# Fitting a nanobody to an AsmA-like domain, side chain by side chain

How do you hold on to a surface that is both greasy and polar? This site on an AsmA-like C-terminal domain-containing protein from Bacteroidales mixes hydrophobic side chains with charges, amides and loop backbone. A binder has to cover the oily parts without stranding polar groups that would otherwise bond with water.

Our binder is a nanobody, and each mutant is compared with the template, the best design so far. All structures and effects here come from computer predictions, not measurements.

Target: MEIKYKLQSIAETEFKINYDLDYSGLNRDKLQIQVGHEIKPVMDSDKIVIKAKVTILYEDGWIILATNTILMTFGLSPIKDVITVKGDGTFIAKNHLIIDTFLGAAIGALRGVFMKNLKGSPLENCYIPLIPLESVRPKGK

Starting nanobody: QVQLVESGGGLVQAGGSLRLSCAASGSNISDYTNGWYRQAPGKQRELVAAINPLGKIKYADSVKGRFTLSRDNAKNTVYLQMNSLKPEDTAVYYCNVRNLREYWGQGTQVTVSS

A model of the two together, with the target as the first chain:
């Protein structure tokens, strides 16, 4: 009946920079910063795991300059009142507000981690841009 | 650490078809460039097909229209559908995943008889 949630953990699982490139000729206007996420409900444990990943791409996606991934785990009780998992393994959120909150927290955390990791590198000052939540929200059918 | 397991090679008559599979573990391949290279005896390894994180695909000119690269993110697997095979397609085919490191499969032999 009452929905309760909490942040349980944040873990950085990957950070890498391409050091084999000569950055002195880099055209920063041609960088593409791609942000992606995966949302995995764990129905048996009342948890949602969000994987958030940023990649800096160059040369129309054929060169990866940097990548950074975090996992955030949220407790969400009772999860069945928020999430319905379909037979194909995908899910539908009954209320987008809670999922938007978790996703916004994950992207924000990644933005901070990424900024810190890039400090002092050739890619310093490459930031994850502000992203409208509706553009990254999982969509029902 | 990424591990790649290739399958689907073999002997086939010219004009035939084969489907190569490369199952990956240890990393989500959709976040990286992945694809297939091949090496015929006495030749250098050459790109056959690759897909990048933006979903863009490129093919070697010699295989365009005959080969189709696809990626199944749920199975973490890359496929190469090879149709209208020619004797010159005979080679060892290697799965490749490229991030800031390169990872290679062991290779699978494709032999196309005339």
């Amino acid at each position: 009946m009452e929905i309760k949630y909490k942040l349980q953990s944040i873990a950085e699982t990957e950070f890498k920079i391409n050091y084999d490139l000569d950055y002195s000729g880099l055209n920063r206007d041609k960088l593409q910063i791609q942000v992606g996420h995966e949302i995995k409900p764990v129905m048996d444990s009342d948890k949602i795991v969000i994987k958030a990943k940023v990649t800096i791409l160059y040369e129309d996606g054929w060169i990866i300059l940097a990548t950074n991934t975090i996992l955030m785990t949220f407790g969400l009780s009772p999860i069945k009142d928020v999430i319905t998992v379909k037979g194909d393994g995908t899910f539908i959120a009954k209320n987008h507000l809670i999922i938007d909150t978790f996703l916004g927290a994950a992207i924000g955390a990644l933005r901070g981690v990424f900024m810190k990791n890039l400090k002092g590198s050739p890619l310093e000052n490459c930031y994850i841009p502000l992203i409208p939540l509706e553009s990254v929200r999982p969509k029902g059918k | 650490q990424v591990q790649l397991v290739e399958s689907g090679g073999g002997l086939v008559q010219a004009g035939g078809s084969l489907r190569l599979s490369c199952a990956a573990s240890g990393s989500n391949i959709s976040d990286y460039t992945n694809g297939w290279y091949r090496q015929a005896p006495g030749k250098q390894r050459e790109l056959v097909a690759a897909i990048n994180p933006l979903g863009k695909i490129k093919y070697a000119d010699s295989v365009k229209g005959r080969f189709t690269l696809s990626r199944d993110n749920a199975k973490n697997t890359v496929y190469l559908q090879m149709n209208s095979l020619k004797p010159e397609d005979t080679a060892v085919y290697y799965c490749n995943v490229r991030n800031l490191r390169e990872y290679w499969g062991q290779g699978t032999q494709v032999t196309v008889s005339s």

Residues are numbered sequentially along each chain, not by an antibody scheme.

## Y32I/L100K/Y103W

In the nanobody's CDR1, Y32 hydrogen-bonds to target K53. In CDR3, L100 rests against target K16, I17 and N18, while Y103 grazes K16. Replacing all three yields a binder predicted to grip less firmly than the template.

The mutant has no reliable pose. A lysine beside target K16 could be repelled, but no single replacement can be blamed.

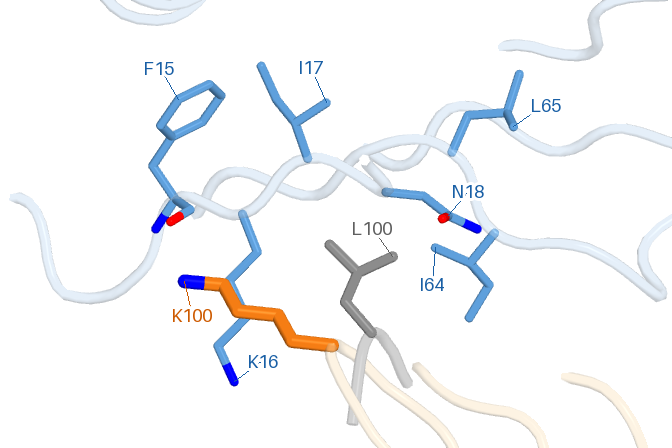
L100K overlaid on the earlier pose near target K16, I17 and N18, with the old side chain gray, the new one orange and the target blue. Dashes in these pictures mark polar contacts in a single prediction; the text follows the consensus of the predictions, so the two can differ.

## L54N

CDR2's L54 lies against target L57 and G61. With asparagine there, predicted affinity goes down.

The model cannot place this mutant with confidence. Giving up a hydrophobic contact may cost more than the amide recovers in this background.

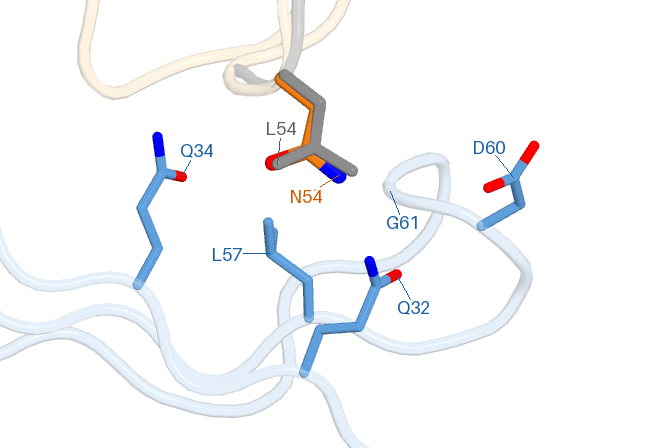
L54N overlaid on the earlier pose, near target Q32, Q34, L57 and G61.

## R98L

R98, in CDR3, only brushes target I64. The R98L change seems to do next to nothing for predicted binding, so the template stays.

Leucine is just as peripheral, which may explain the tie, although binder N52 loses its hydrogen bond to the target's G61 backbone.

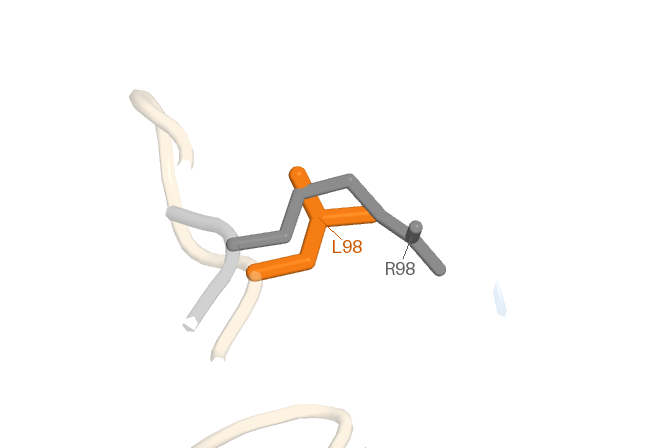
R98L, with no target residue close enough to draw.

## N52Y

CDR2's N52 hydrogen-bonds to the backbone of target D60 and G61 and nestles against G61 and W62. N52Y yields a binder expected to hold the target less firmly.

No dependable pose emerges. A tyrosine ring probably cannot reproduce a small amide's close fit to this loop.

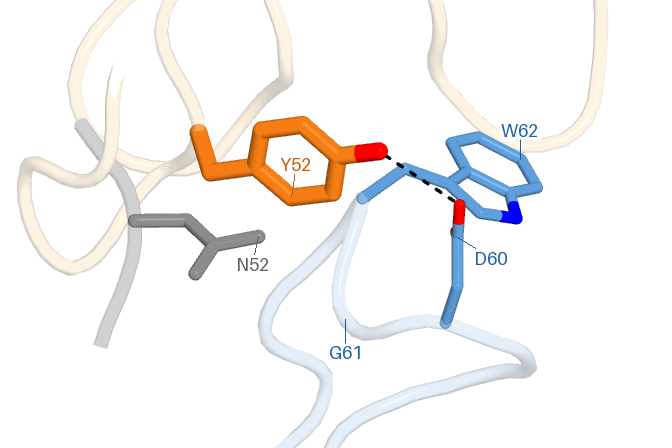
N52Y beside target D60, G61 and W62.

## K56W

K56, also in CDR2, forms a salt bridge with target D60 and leans on W62. Predicted affinity for the tryptophan mutant falls.

Its placement is uncertain, but the lost charge pair and the added bulk are both plausible causes.

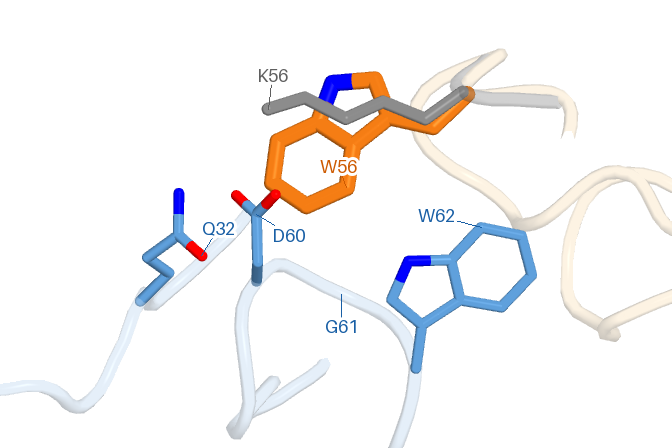
K56W overlaid on the earlier pose, near target D60 and W62.

## T33S/K56P/I57K

CDR1's T33 sits against target W62, K56 pairs with target D60, and CDR2's I57 just reaches W62. Together, these replacements seem to hurt predicted binding.

Without a trustworthy pose, the cause stays open. The lysine at binder position 56 is gone again, and proline could also distort the backbone.

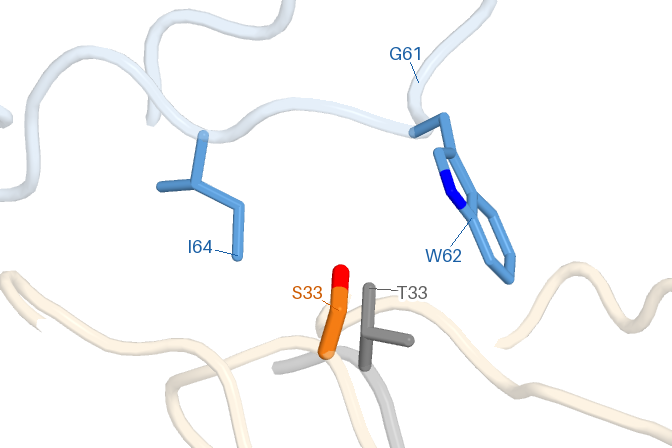
T33S near target G61, W62 and I64.

## T33V/L54N/L100F

Binder T33 contacts target W62, L54 covers target L57 and G61, and L100 meets target K16 through N18. This combination yields a binder predicted to grip more firmly, and it becomes the template.

V33 stays on W62, while N54 hydrogen-bonds to target Q32 and Q34. F100 keeps leucine's contacts and extends across target I64, L65, A66 and T67. Elsewhere, binder R98 gains a hydrogen bond to the W62 backbone, and N52 loses its bond to G61.

L54N scored worse alone, so its effect may depend on its companions, or they may outweigh it. The ring's wider reach is a tempting explanation, but this mutant cannot divide the credit.

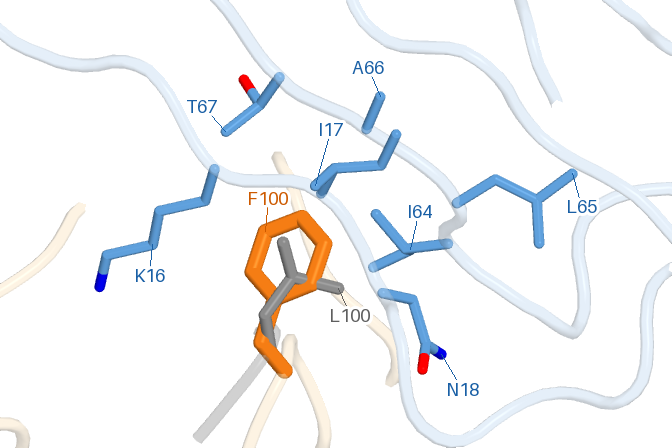
L100F against target K16 to N18 and I64 to T67.

## N52Q

Binder N52 still bonds to the backbone of target D60 and touches G61 and W62. With glutamine, predicted affinity drops sharply.

The pose becomes unreliable. Glutamine offers the same amide one carbon farther out, so, as with tyrosine, the problem is probably fit.

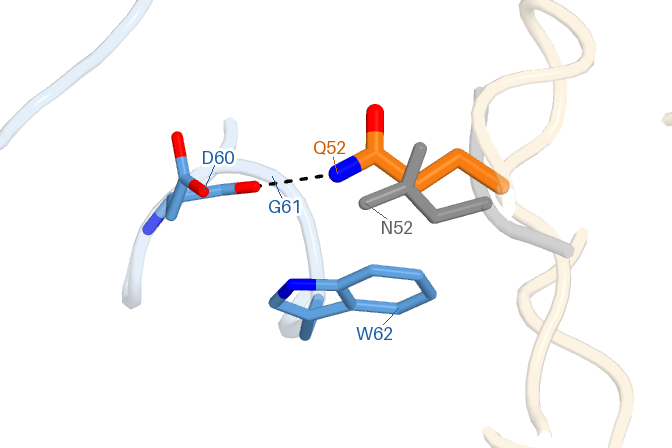
N52Q beside target D60, G61 and W62.

## Y32S

In the current template, binder Y32 lies against target I64. Shrinking it to serine seems to help predicted binding, and the replacement is carried forward.

S32 hardly reaches I64, but binder P53 now settles against that residue. Removing the ring may let CDR2 sit closer.

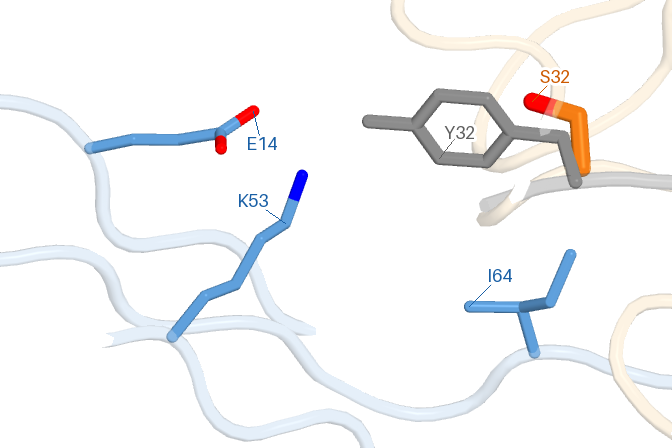
Y32S near target E14, K53 and I64.

## P53H/K56Y/F100H

CDR2's P53 contacts target L57 and I64, K56 pairs with target D60, and F100 spans the patch around target I17 and A66. The triple replacement yields a binder predicted to grip far less firmly.

No convincing pose remains. Two hydrophobic contacts turn more polar just as a salt bridge is removed, and any of these could contribute.

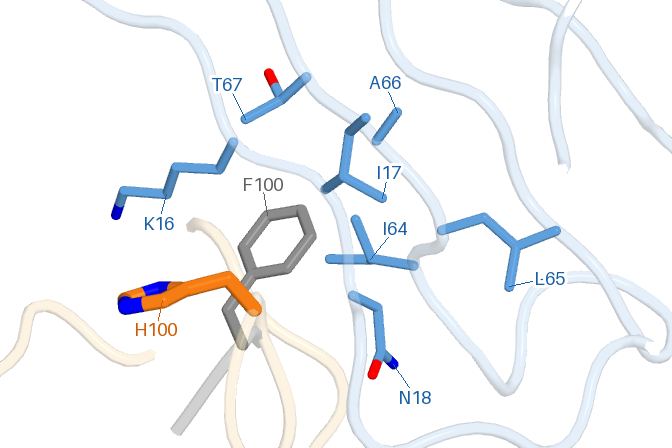
F100H near target K16 to N18 and I64 to T67.

## A50P/N52T/N54Y

In CDR2, A50 touches target W62, N52 bonds to the D60 backbone, and N54 bonds to that backbone as well as to target Q32 and Q34. Predicted affinity for this mutant goes down steeply.

The model finds no clear placement. Losing both amides could dismantle the polar network, though proline may also strain the nanobody's strand.

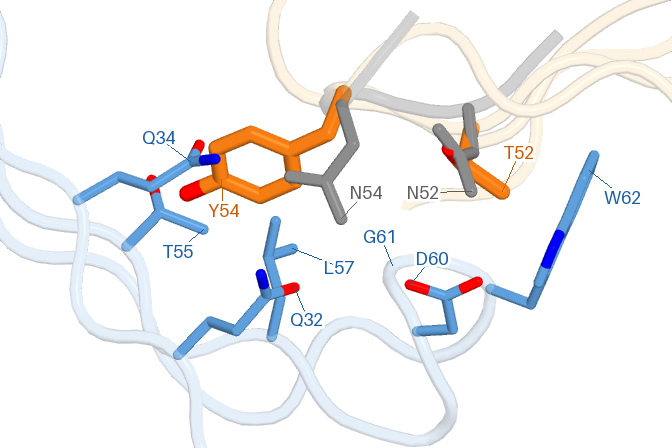
N54Y and N52T overlaid on the earlier pose, near target Q32, Q34, D60 and W62.

## E102S

CDR3's E102 has no lasting contact with the target. E102S seems to make little difference to predicted binding, and the template is unchanged.

Serine makes no stable contact either, as expected for a position outside the interface.

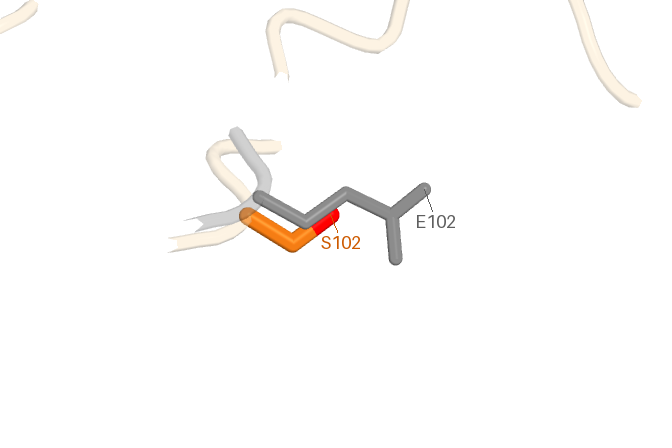
E102S, with no target residue within drawing range.

## P53L

Binder P53 rests on target L57 and I64. P53L yields a binder predicted to grip more firmly, giving us a new template.

Leucine keeps both hydrophobic contacts and adds a backbone-to-backbone hydrogen bond with target G61. Unlike proline, it has a backbone NH and more conformational freedom, which may allow that bond while its side chain stays on the greasy patch.

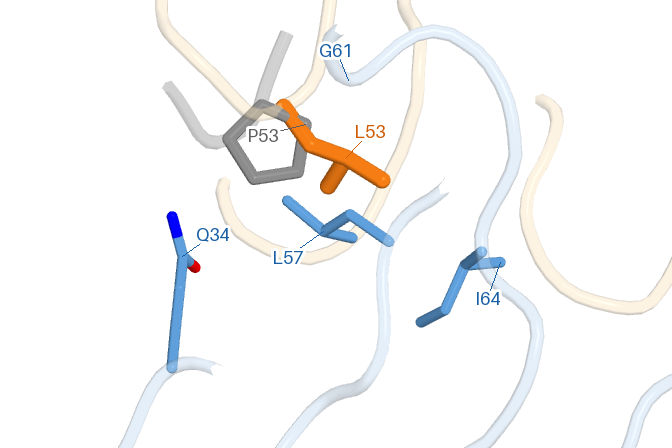
P53L near target Q34, L57, G61 and I64.

## F100V

Binder F100 covers target K16 to N18 and I64 to T67. With valine, predicted affinity decreases.

V100 keeps K16 to N18 and A66 and gains a backbone hydrogen bond to N18, but it no longer reaches I64, L65 or T67. Binder L53 also loses its bond to target G61. Valine is probably too small to span the patch.

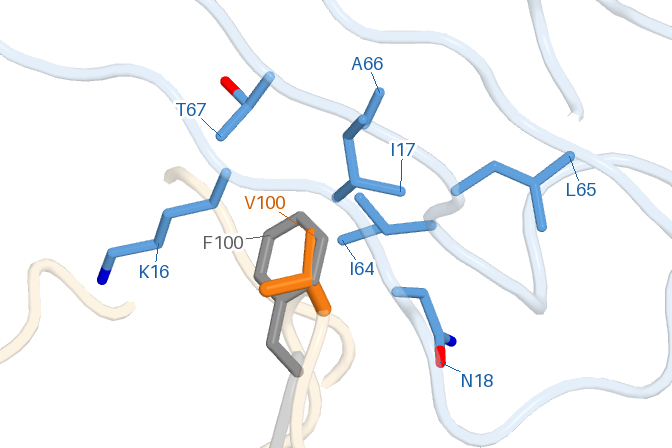
F100V near target K16 to N18 and I64 to T67.

## A50V/I51L/N99T

Binder A50 sits on target W62, its neighbor I51 skims the same residue, and CDR3's N99 grazes target I64. These replacements seem to hurt predicted binding, so they are dropped.

The contacts are essentially unchanged and do not explain the loss.

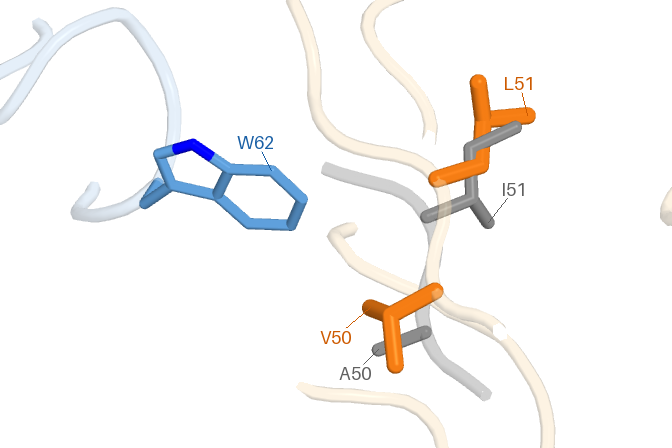
A50V and I51L beside target W62.

## What this target wants

The best design carries Y32S/T33V/P53L/L54N/L100F. It is predicted to bind far better than the starting nanobody, with moderate confidence in the modelled interface.

Final nanobody: QVQLVESGGGLVQAGGSLRLSCAASGSNISDSVNGWYRQAPGKQRELVAAINLNGKIKYADSVKGRFTLSRDNAKNTVYLQMNSLKPEDTAVYYCNVRNFREYWGQGTQVTVSS

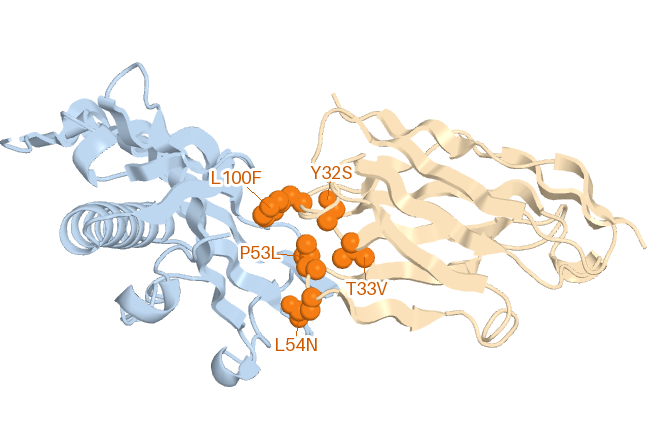
The final complex, with the target pale blue, the binder pale orange and side chains that differ from the start as orange spheres.

The predictions favor hydrophobic cover in three places. A large ring, binder F100, spans target K16 to N18 and I64 to T67. Binder L53 covers target L57 and I64, and binder V33, A50 and K58 surround target W62. At binder position 32, a small serine is preferred to tyrosine.

Polar partners complete the modelled interface. Binder N52 and N54 bond to the target's D60 backbone, and N54 also reaches target Q32 and Q34, although it was favored only alongside V33 and F100. Binder K56 and D31 form salt bridges with target D60 and K53, respectively.

The predictions argue against lengthening N52, giving up K56 or shrinking F100 to valine. Binder positions 98 and 102 appear more tolerant, though R98 was replaced only before it gained its bond to the target's W62 backbone.